# A minibinder against a Sphingomonadales sigma-70 region 4 protein

The target is an RNA polymerase sigma factor 70 region 4 type 2 domain-containing protein from Sphingomonadales, and the binder has 64 residues. All structures and binding effects here are computed, not measured, and may be mistaken.

Target sequence: MGEPSQQLRAAYDAAMARIPVVTRAIFLMHRVDDLSYAEIAHRLSISDSAVQACVAEALGMIAAILDGGVSKRWRNTDIAPAESDLRRRYRASCQERLRALGHSEPLAWDSGCDDDLIVNIAFLQTLPAPVLETFLLSRVDGLNYRQIAKRMWTLPFVVRRRMLYVVRSLDRQPMTFEQWLRAGALAKDLTT

Starting design: MDFSILRAAISSATSLEELLEVFRVVYRRLKRAIENGGSDDEVRELLEMVEELFDLIMRSVYYE

Predicted structure:
């Protein structure tokens, strides 16, 4: 029976949250999903050396925090180009998906906002205006269906249908970058 | 490249402190090998040792 220190478990969880997203995704593909370095490299279309470097970086960051130290990003010639390539491919995939959903405007990748937020805002903009307003009143303002119906001069059953429209639309929502990385092969299986 | 000393250190380390010290030594060599374009065999063997040490460290954290 094991009883690990609560402090060390909290340090491990904190370390995982601070690992750069590509490095973390590759580490989890290897350590949780039991994929070999070659399988990860194949799925992500990056070099074996980039995969090895990401796994090593993650292990070093975790160990440094468990040892009470501060971890720093590697200056590594294989990691940075792989991150840039994966980020570019993710952005292109999101733009293609959102264009198919009716979002024709270029995405604001250079706005300084997180890519996942940029993608989510663009996805919400693909919803019909009354549906989007209903969703925001529910999820941001915390109104119930009767309050929303009163605010929008409509009936509660119309509000419910608009919320059902949102729920059905969520299956078309683009993945986050980390989800996209982890689901490279699994995402294709789900679309059949 | 002769890694027998490092492997002996891995086999003899038992406490969390000992495991972390050996990890730091092997990890530093792995990082240098990756950064300086070490041979595929060298990188693979060092990475195997680092992953073995990581498993031992995590066992020590959870089952001490």
């Amino acid at each position: 029976m094991g009883e690990p220190s609560q402090q060390l478990r909290a340090a491990y969880d904190a370390a995982m949250a601070r690992i750069p997203v590509v490095t973390r995704a590759i580490f989890l593909m290897h350590r949780v999903d039991d994929l070999s370095y070659a399988e990860i490299a194949h799925r992500l279309s990056i070099s074996d050396s980039a995969v090895q470097a990401c796994v090593a970086e993650a292990l070093g960051m975790i160990a440094a925090i468990l040892d009470g130290g501060v971890s720093k990003r590697w200056r590594n010639t294989d990691i940075a180009p792989a991150e840039s390539d994966l980020r570019r491919r993710y952005r292109a995939s999101c733009q293609e998906r959102l264009r198919a959903l009716g979002h024709s405007e270029p995405l604001a990748w250079d706005s300084g906002c997180d890519d996942d937020l940029i993608v989510n805002i663009a996805f919400l903009q693909t919803l019909p205006a009354p549906v989007l307003e209903t969703f925001l009143l529910s999820r941001v303002d915390g109104l119930n269906y009767r309050q929303i119906a009163k605010r929008m001069w409509t009936l509660p059953f119309v509000v419910r249908r608009r919320m059902l429209y949102v729920v059905r639309s969520l299956d078309r929502q683009p993945m986050t970058f980390e989800q996209w990385l982890r689901a490279g092969a699994l995402a294709k299986d789900l679309t059949t | 490249m002769d890694f027998s000393i490092l492997r002996a250190a891995i086999s003899s380390a038992t406490s969390l402190e000992e495991l972390l010290e050996v990890f730091r030594v092997v990890y530093r060599r792995l990082k240098r090998a990756i950064e300086n374009g070490g041979s595929d065999d060298e990188v693979r063997e060092l990475l195997e040792m680092v992953e073995e040490l990581f498993d031992l460290i995590m066992r020590s954290v959870y089952y001490e």

The binder rests on the target through helices 2 and 3. Helix 2 runs from the target's Asp67, across Gly60 and Ala63, to Trp74. On helix 3, Phe54 nestles among hydrophobic target side chains, while Glu51 and Asp55 form salt bridges with the target's Arg31. Each candidate is built on the best design so far, called the parent.

## Helices 3 and 1

S60K replaces a helix 3 serine that has no steady contact with the target. When it is introduced, predicted binding improves, and the candidate becomes the parent. Lys60 makes no steady contact either, so any benefit is probably indirect, perhaps from lysine's greater helix propensity.

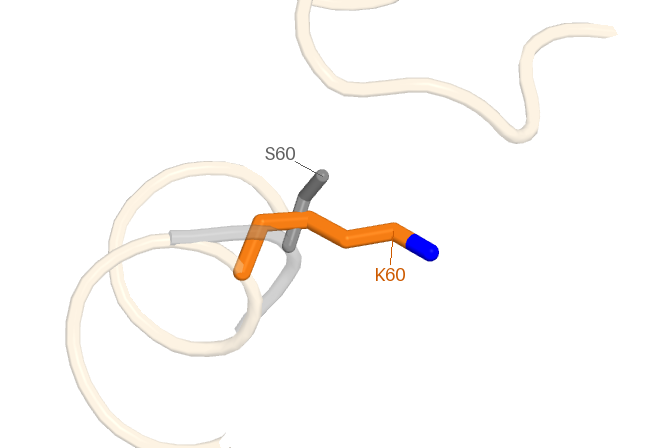
S60K, with the old side chain gray and the new one orange; target residues, blue in these close-ups, are too distant to appear here. These views use one predicted model apiece and draw its polar contacts as dashes; the description keeps to bonds found in a majority of the models.

F54W enlarges the ring that lies against the target's Phe27, Arg31, Leu59 and Ile62. This form is predicted to perform far worse than the parent. It yields no reliable pose, so its contacts are unknown, but the indole may be too bulky for the pocket.

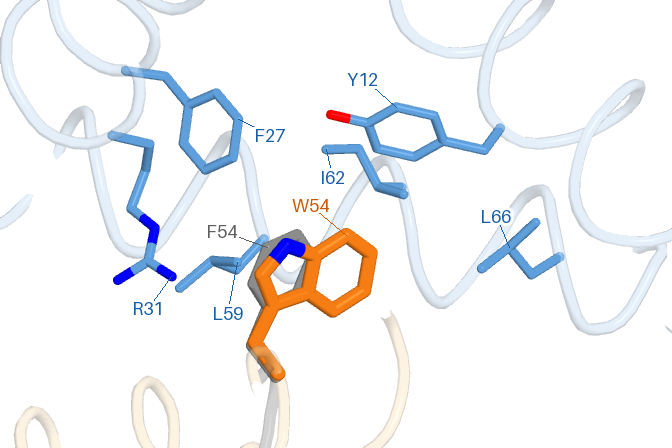
F54W among the target's Tyr12, Phe27, Arg31, Leu59, Ile62 and Leu66.

A9Q changes a helix 1 alanine with no lasting target contact. Following this mutation, computed binding is enhanced, and Gln9 is carried forward. It too stays off the target, so the contacts do not explain the gain.

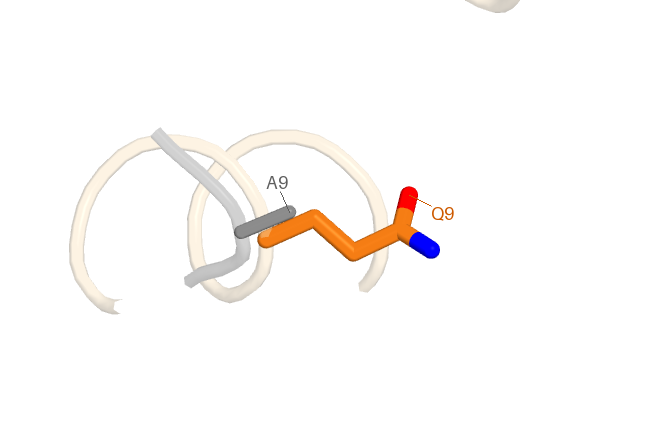
A9Q, with no target residue near enough to draw.

## Helix 2 along Asp67 and Trp74

Y27I/I34R alters two interface residues. Tyr27 hydrogen-bonds to the target's Trp74 and Ala56 backbone and packs against Gly60 and Trp74; Ile34 touches Ala53 and Trp74. According to the model, the pair increases binding, and this candidate becomes the parent.

Ile27 gives up the hydrogen bonds and lies over the target's Leu59, Gly60 and Ala63, a flat patch that plausibly suits a compact aliphatic group. Arg34 keeps the old packing and adds a hydrogen bond to the target's Gln52. Elsewhere, the binder's Leu16, Arg24 and Leu30 gain packing on Leu8, Asp67 and Trp74, respectively, while its Leu20 leaves Asp67 and its Phe23 leaves Leu59 and Gly60. Neither mutation is tested alone, so the credit cannot be divided.

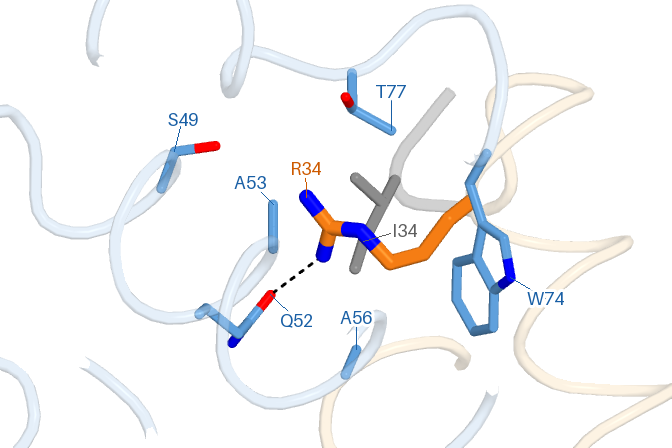
I34R near the target's Gln52, Ala53, Ala56 and Trp74.

R24K swaps the arginine that packs against the target's Asp67 and forms a salt bridge with it. The variant's predicted affinity is similar to the parent's, and the parent stays. Lysine keeps both interactions, so the guanidinium group seems dispensable.

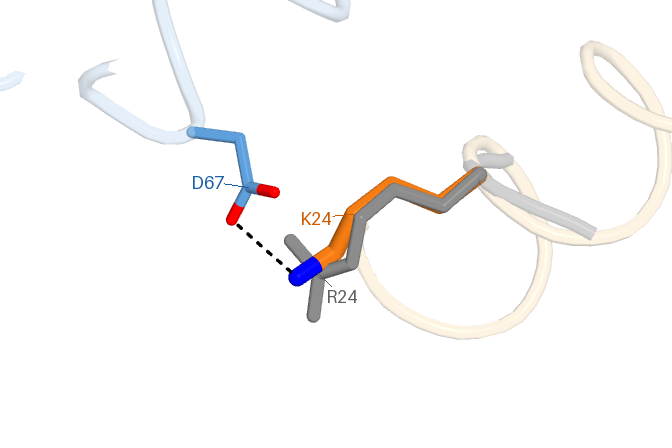
R24K beside the target's Asp67.

R24K/S39P combines that swap at the Asp67 salt bridge with a change to a loop serine that sits off the target. With both introduced, modelled binding is essentially unchanged, and neither is kept. The bridge persists, Pro39 makes no steady contact, and the binder's Leu20 now reaches the target's Leu8.

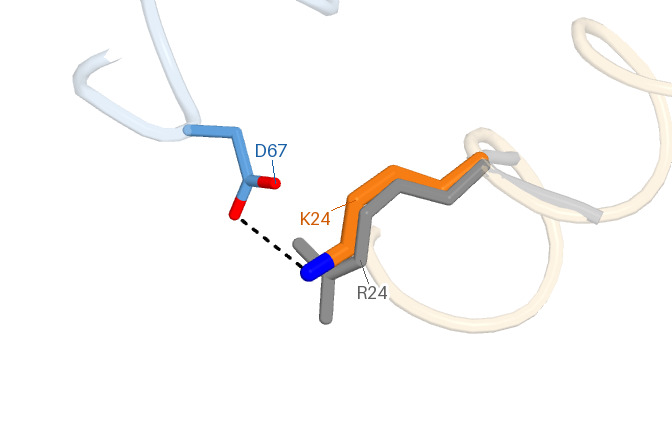
R24K, from R24K/S39P, with the target's Asp67.

R24H gives Asp67 a shorter, mostly neutral partner in place of arginine. This form is predicted to perform on a par with the parent and is not adopted. His24 loses the salt bridge but packs against the target's Ala63 and Asp67 and hydrogen-bonds to the Ala63 backbone. Either these contacts compensate or the bridge contributes little.

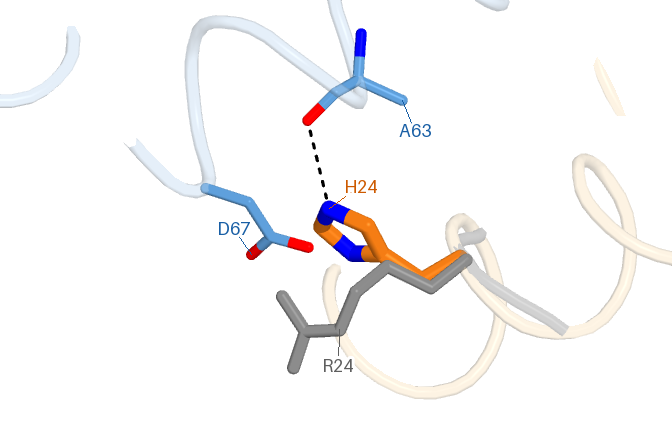
R24H beside the target's Ala63 and Asp67.

S12A/R24K changes a non-contacting helix 1 serine along with the arginine paired with Asp67. Following these mutations, predicted binding is about the same, so the parent stands. Ala12 stays off the target and Lys24 holds the bridge. New packing of the binder's Leu16 and Leu20 on Ser5 and Leu8, respectively, brings no evident benefit.

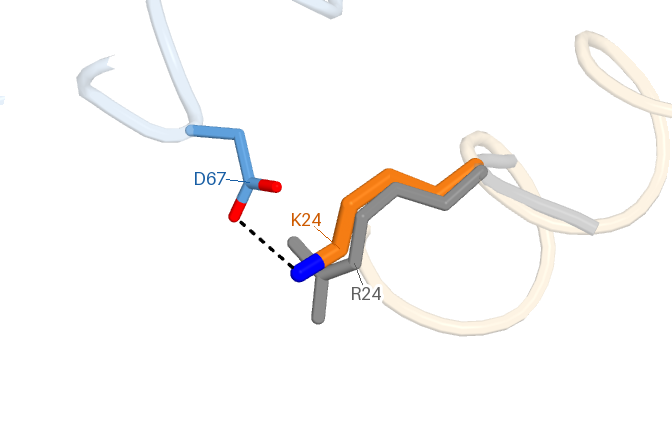
R24K, from S12A/R24K, with the target's Asp67.

K31I replaces a lysine that lies against the target's Trp74. According to the model, it greatly decreases binding and is dropped. Ile31 still touches Trp74, but the binder's Leu30 loses Ala56, and its Glu35 loses Arg75. A long, flexible, positively charged chain may suit the indole better than a branched hydrophobe, though the contacts alone do not establish this.

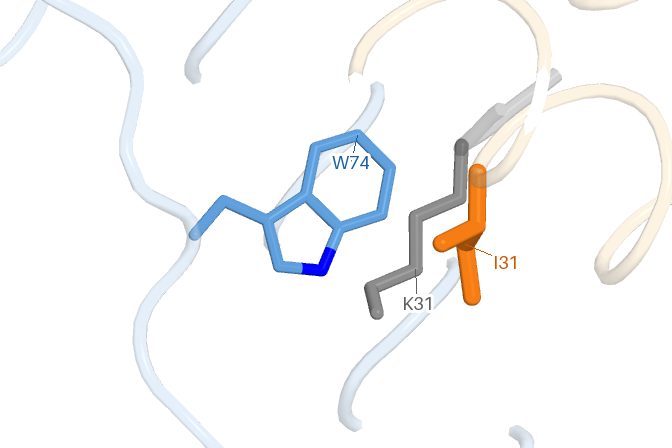
K31I against the target's Trp74.

## The rim and the C-terminal end

V22L/L56M changes residues in helices 2 and 3, neither in steady contact with the target. Predicted affinity is similar to the parent's, and the pair is not retained. Both new side chains also stay off the target, as might be expected of conservative swaps away from the interface.

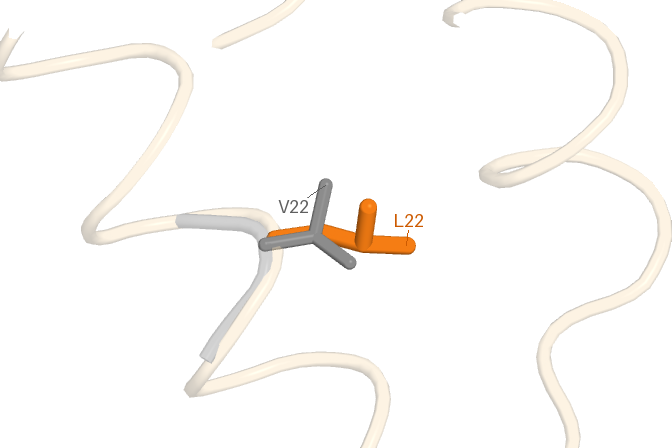
V22L, from V22L/L56M, with no target residue near enough to draw.

V61P replaces a valine that packs against the target's Leu8 and Arg9 and hydrogen-bonds through its backbone to Ser5 and Arg9. When it is introduced, predicted binding weakens, and the parent is kept. Pro61 has no steady contact. The binder's Leu16 loses Leu8 and its Tyr62 loses packing on Arg9, although Met58 gains Leu8. Proline lacks an amide hydrogen and probably distorts the end of helix 3.

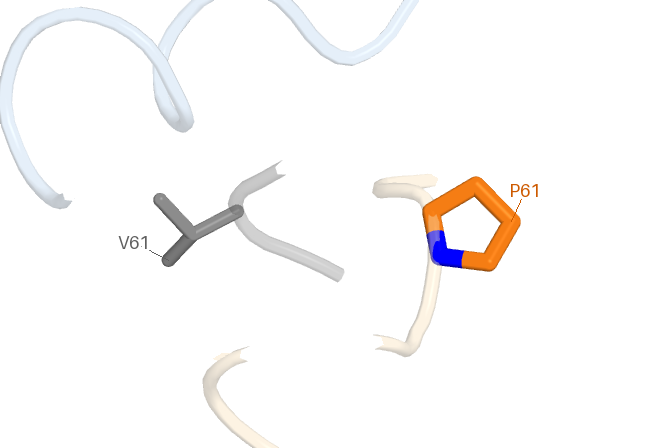
V61P, with the old binder laid onto the new pose and no target residue near enough to draw.

E64Q neutralizes the side chain of the binder's last residue, which has no lasting target contact. This form performs on a par with the parent in the model and is set aside. Gln64 is equally unengaged, suggesting that this charge matters little.

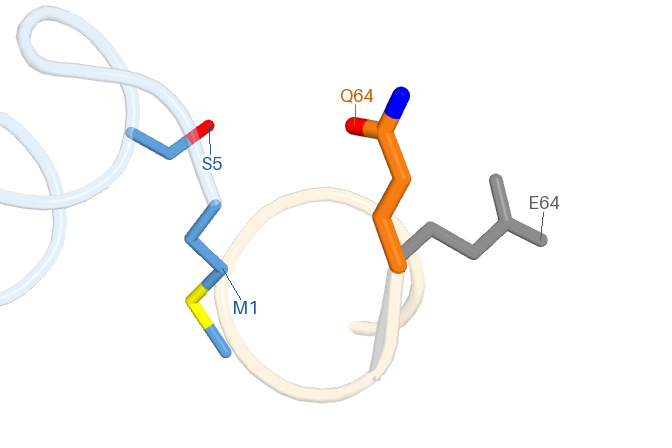
E64Q near the target's Met1 and Ser5.

E35D shortens a glutamate that packs on the target's Arg75, hydrogen-bonds to that residue's backbone, and bonds through its own backbone to Asn76. Following the mutation, computed binding is essentially unaltered, and Glu35 stays. Asp35 only grazes Arg75, while the binder's Leu30 loses Ala56 and its Leu20 gains Leu8. The loop contacts thus look expendable, and their loss is unlikely to explain K31I by itself.

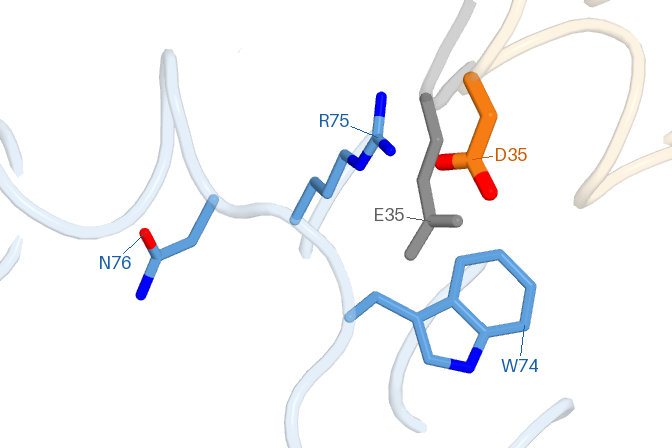
E35D beside the target's Trp74, Arg75 and Asn76.

L16W enlarges a leucine that touches the target's Leu8. According to the model, it decreases binding and is not kept. Trp16 rests on the target's Pro4 instead, and the distant hydrogen bond from Arg34 to the target's Gln52 disappears. The large ring may shift how the whole binder sits.

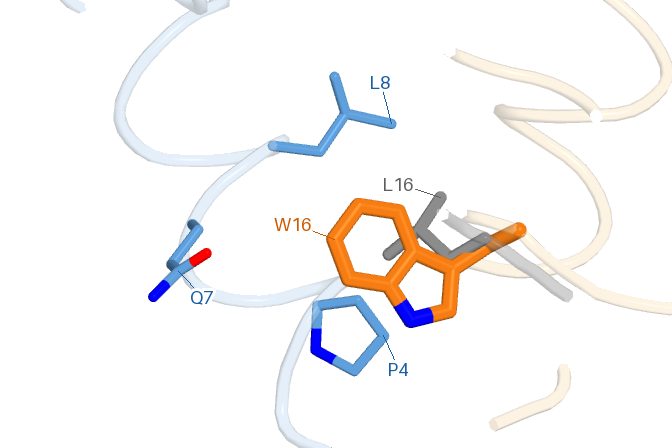
L16W near the target's Pro4, Gln7 and Leu8.

## The pocket around Phe54

F54V shrinks the residue that, in this parent, packs against the target's Tyr12, Phe27, Arg31 and Leu59. Predicted affinity is far lower, and Phe54 remains. Val54 only brushes Arg31 and Leu59, probably leaving a cavity. Taken with F54W, this suggests a pocket closely matched to a phenyl ring.

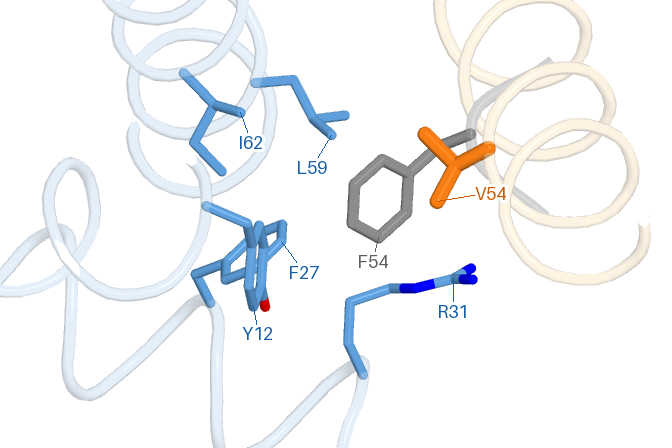
F54V among the target's Tyr12, Phe27, Arg31, Leu59 and Ile62.

## What the target favors

The best design carries A9Q/Y27I/I34R/S60K. It is predicted to bind far better than the starting design, with a confidently modelled interface.

Final design: MDFSILRAQISSATSLEELLEVFRVVIRRLKRARENGGSDDEVRELLEMVEELFDLIMRKVYYE

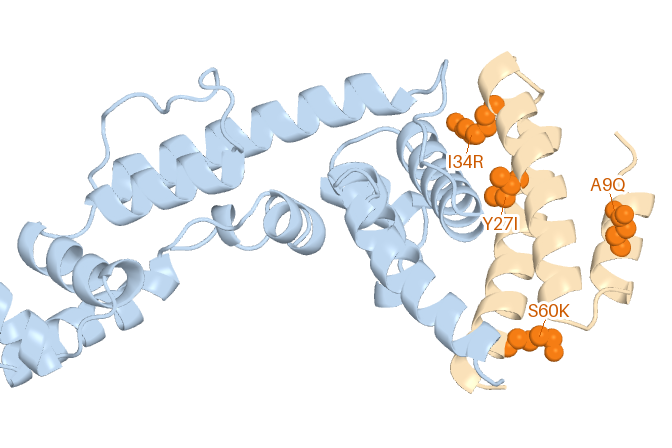
The final complex, with the target pale blue, the binder pale orange and side chains that differ from the start as orange spheres.

The predictions favor phenylalanine at binder position 54, lysine at 31 against the target's Trp74, and the aliphatic Leu16 and Val61 against its Leu8. They also favor Ile27 over the Gly60 patch together with Arg34 reaching Gln52. The binder's Glu51 and Asp55 pair with the target's Arg31, and its Leu47 and Val50 add packing, though none of these is tested.

Away from the interface, Gln9 and Lys60 are preferred for unclear reasons. Position 24 accepts arginine, lysine or histidine, and position 35 either acidic residue. The predictions argue against a much larger or smaller side chain at 54, isoleucine at 31, tryptophan at 16 and proline at 61.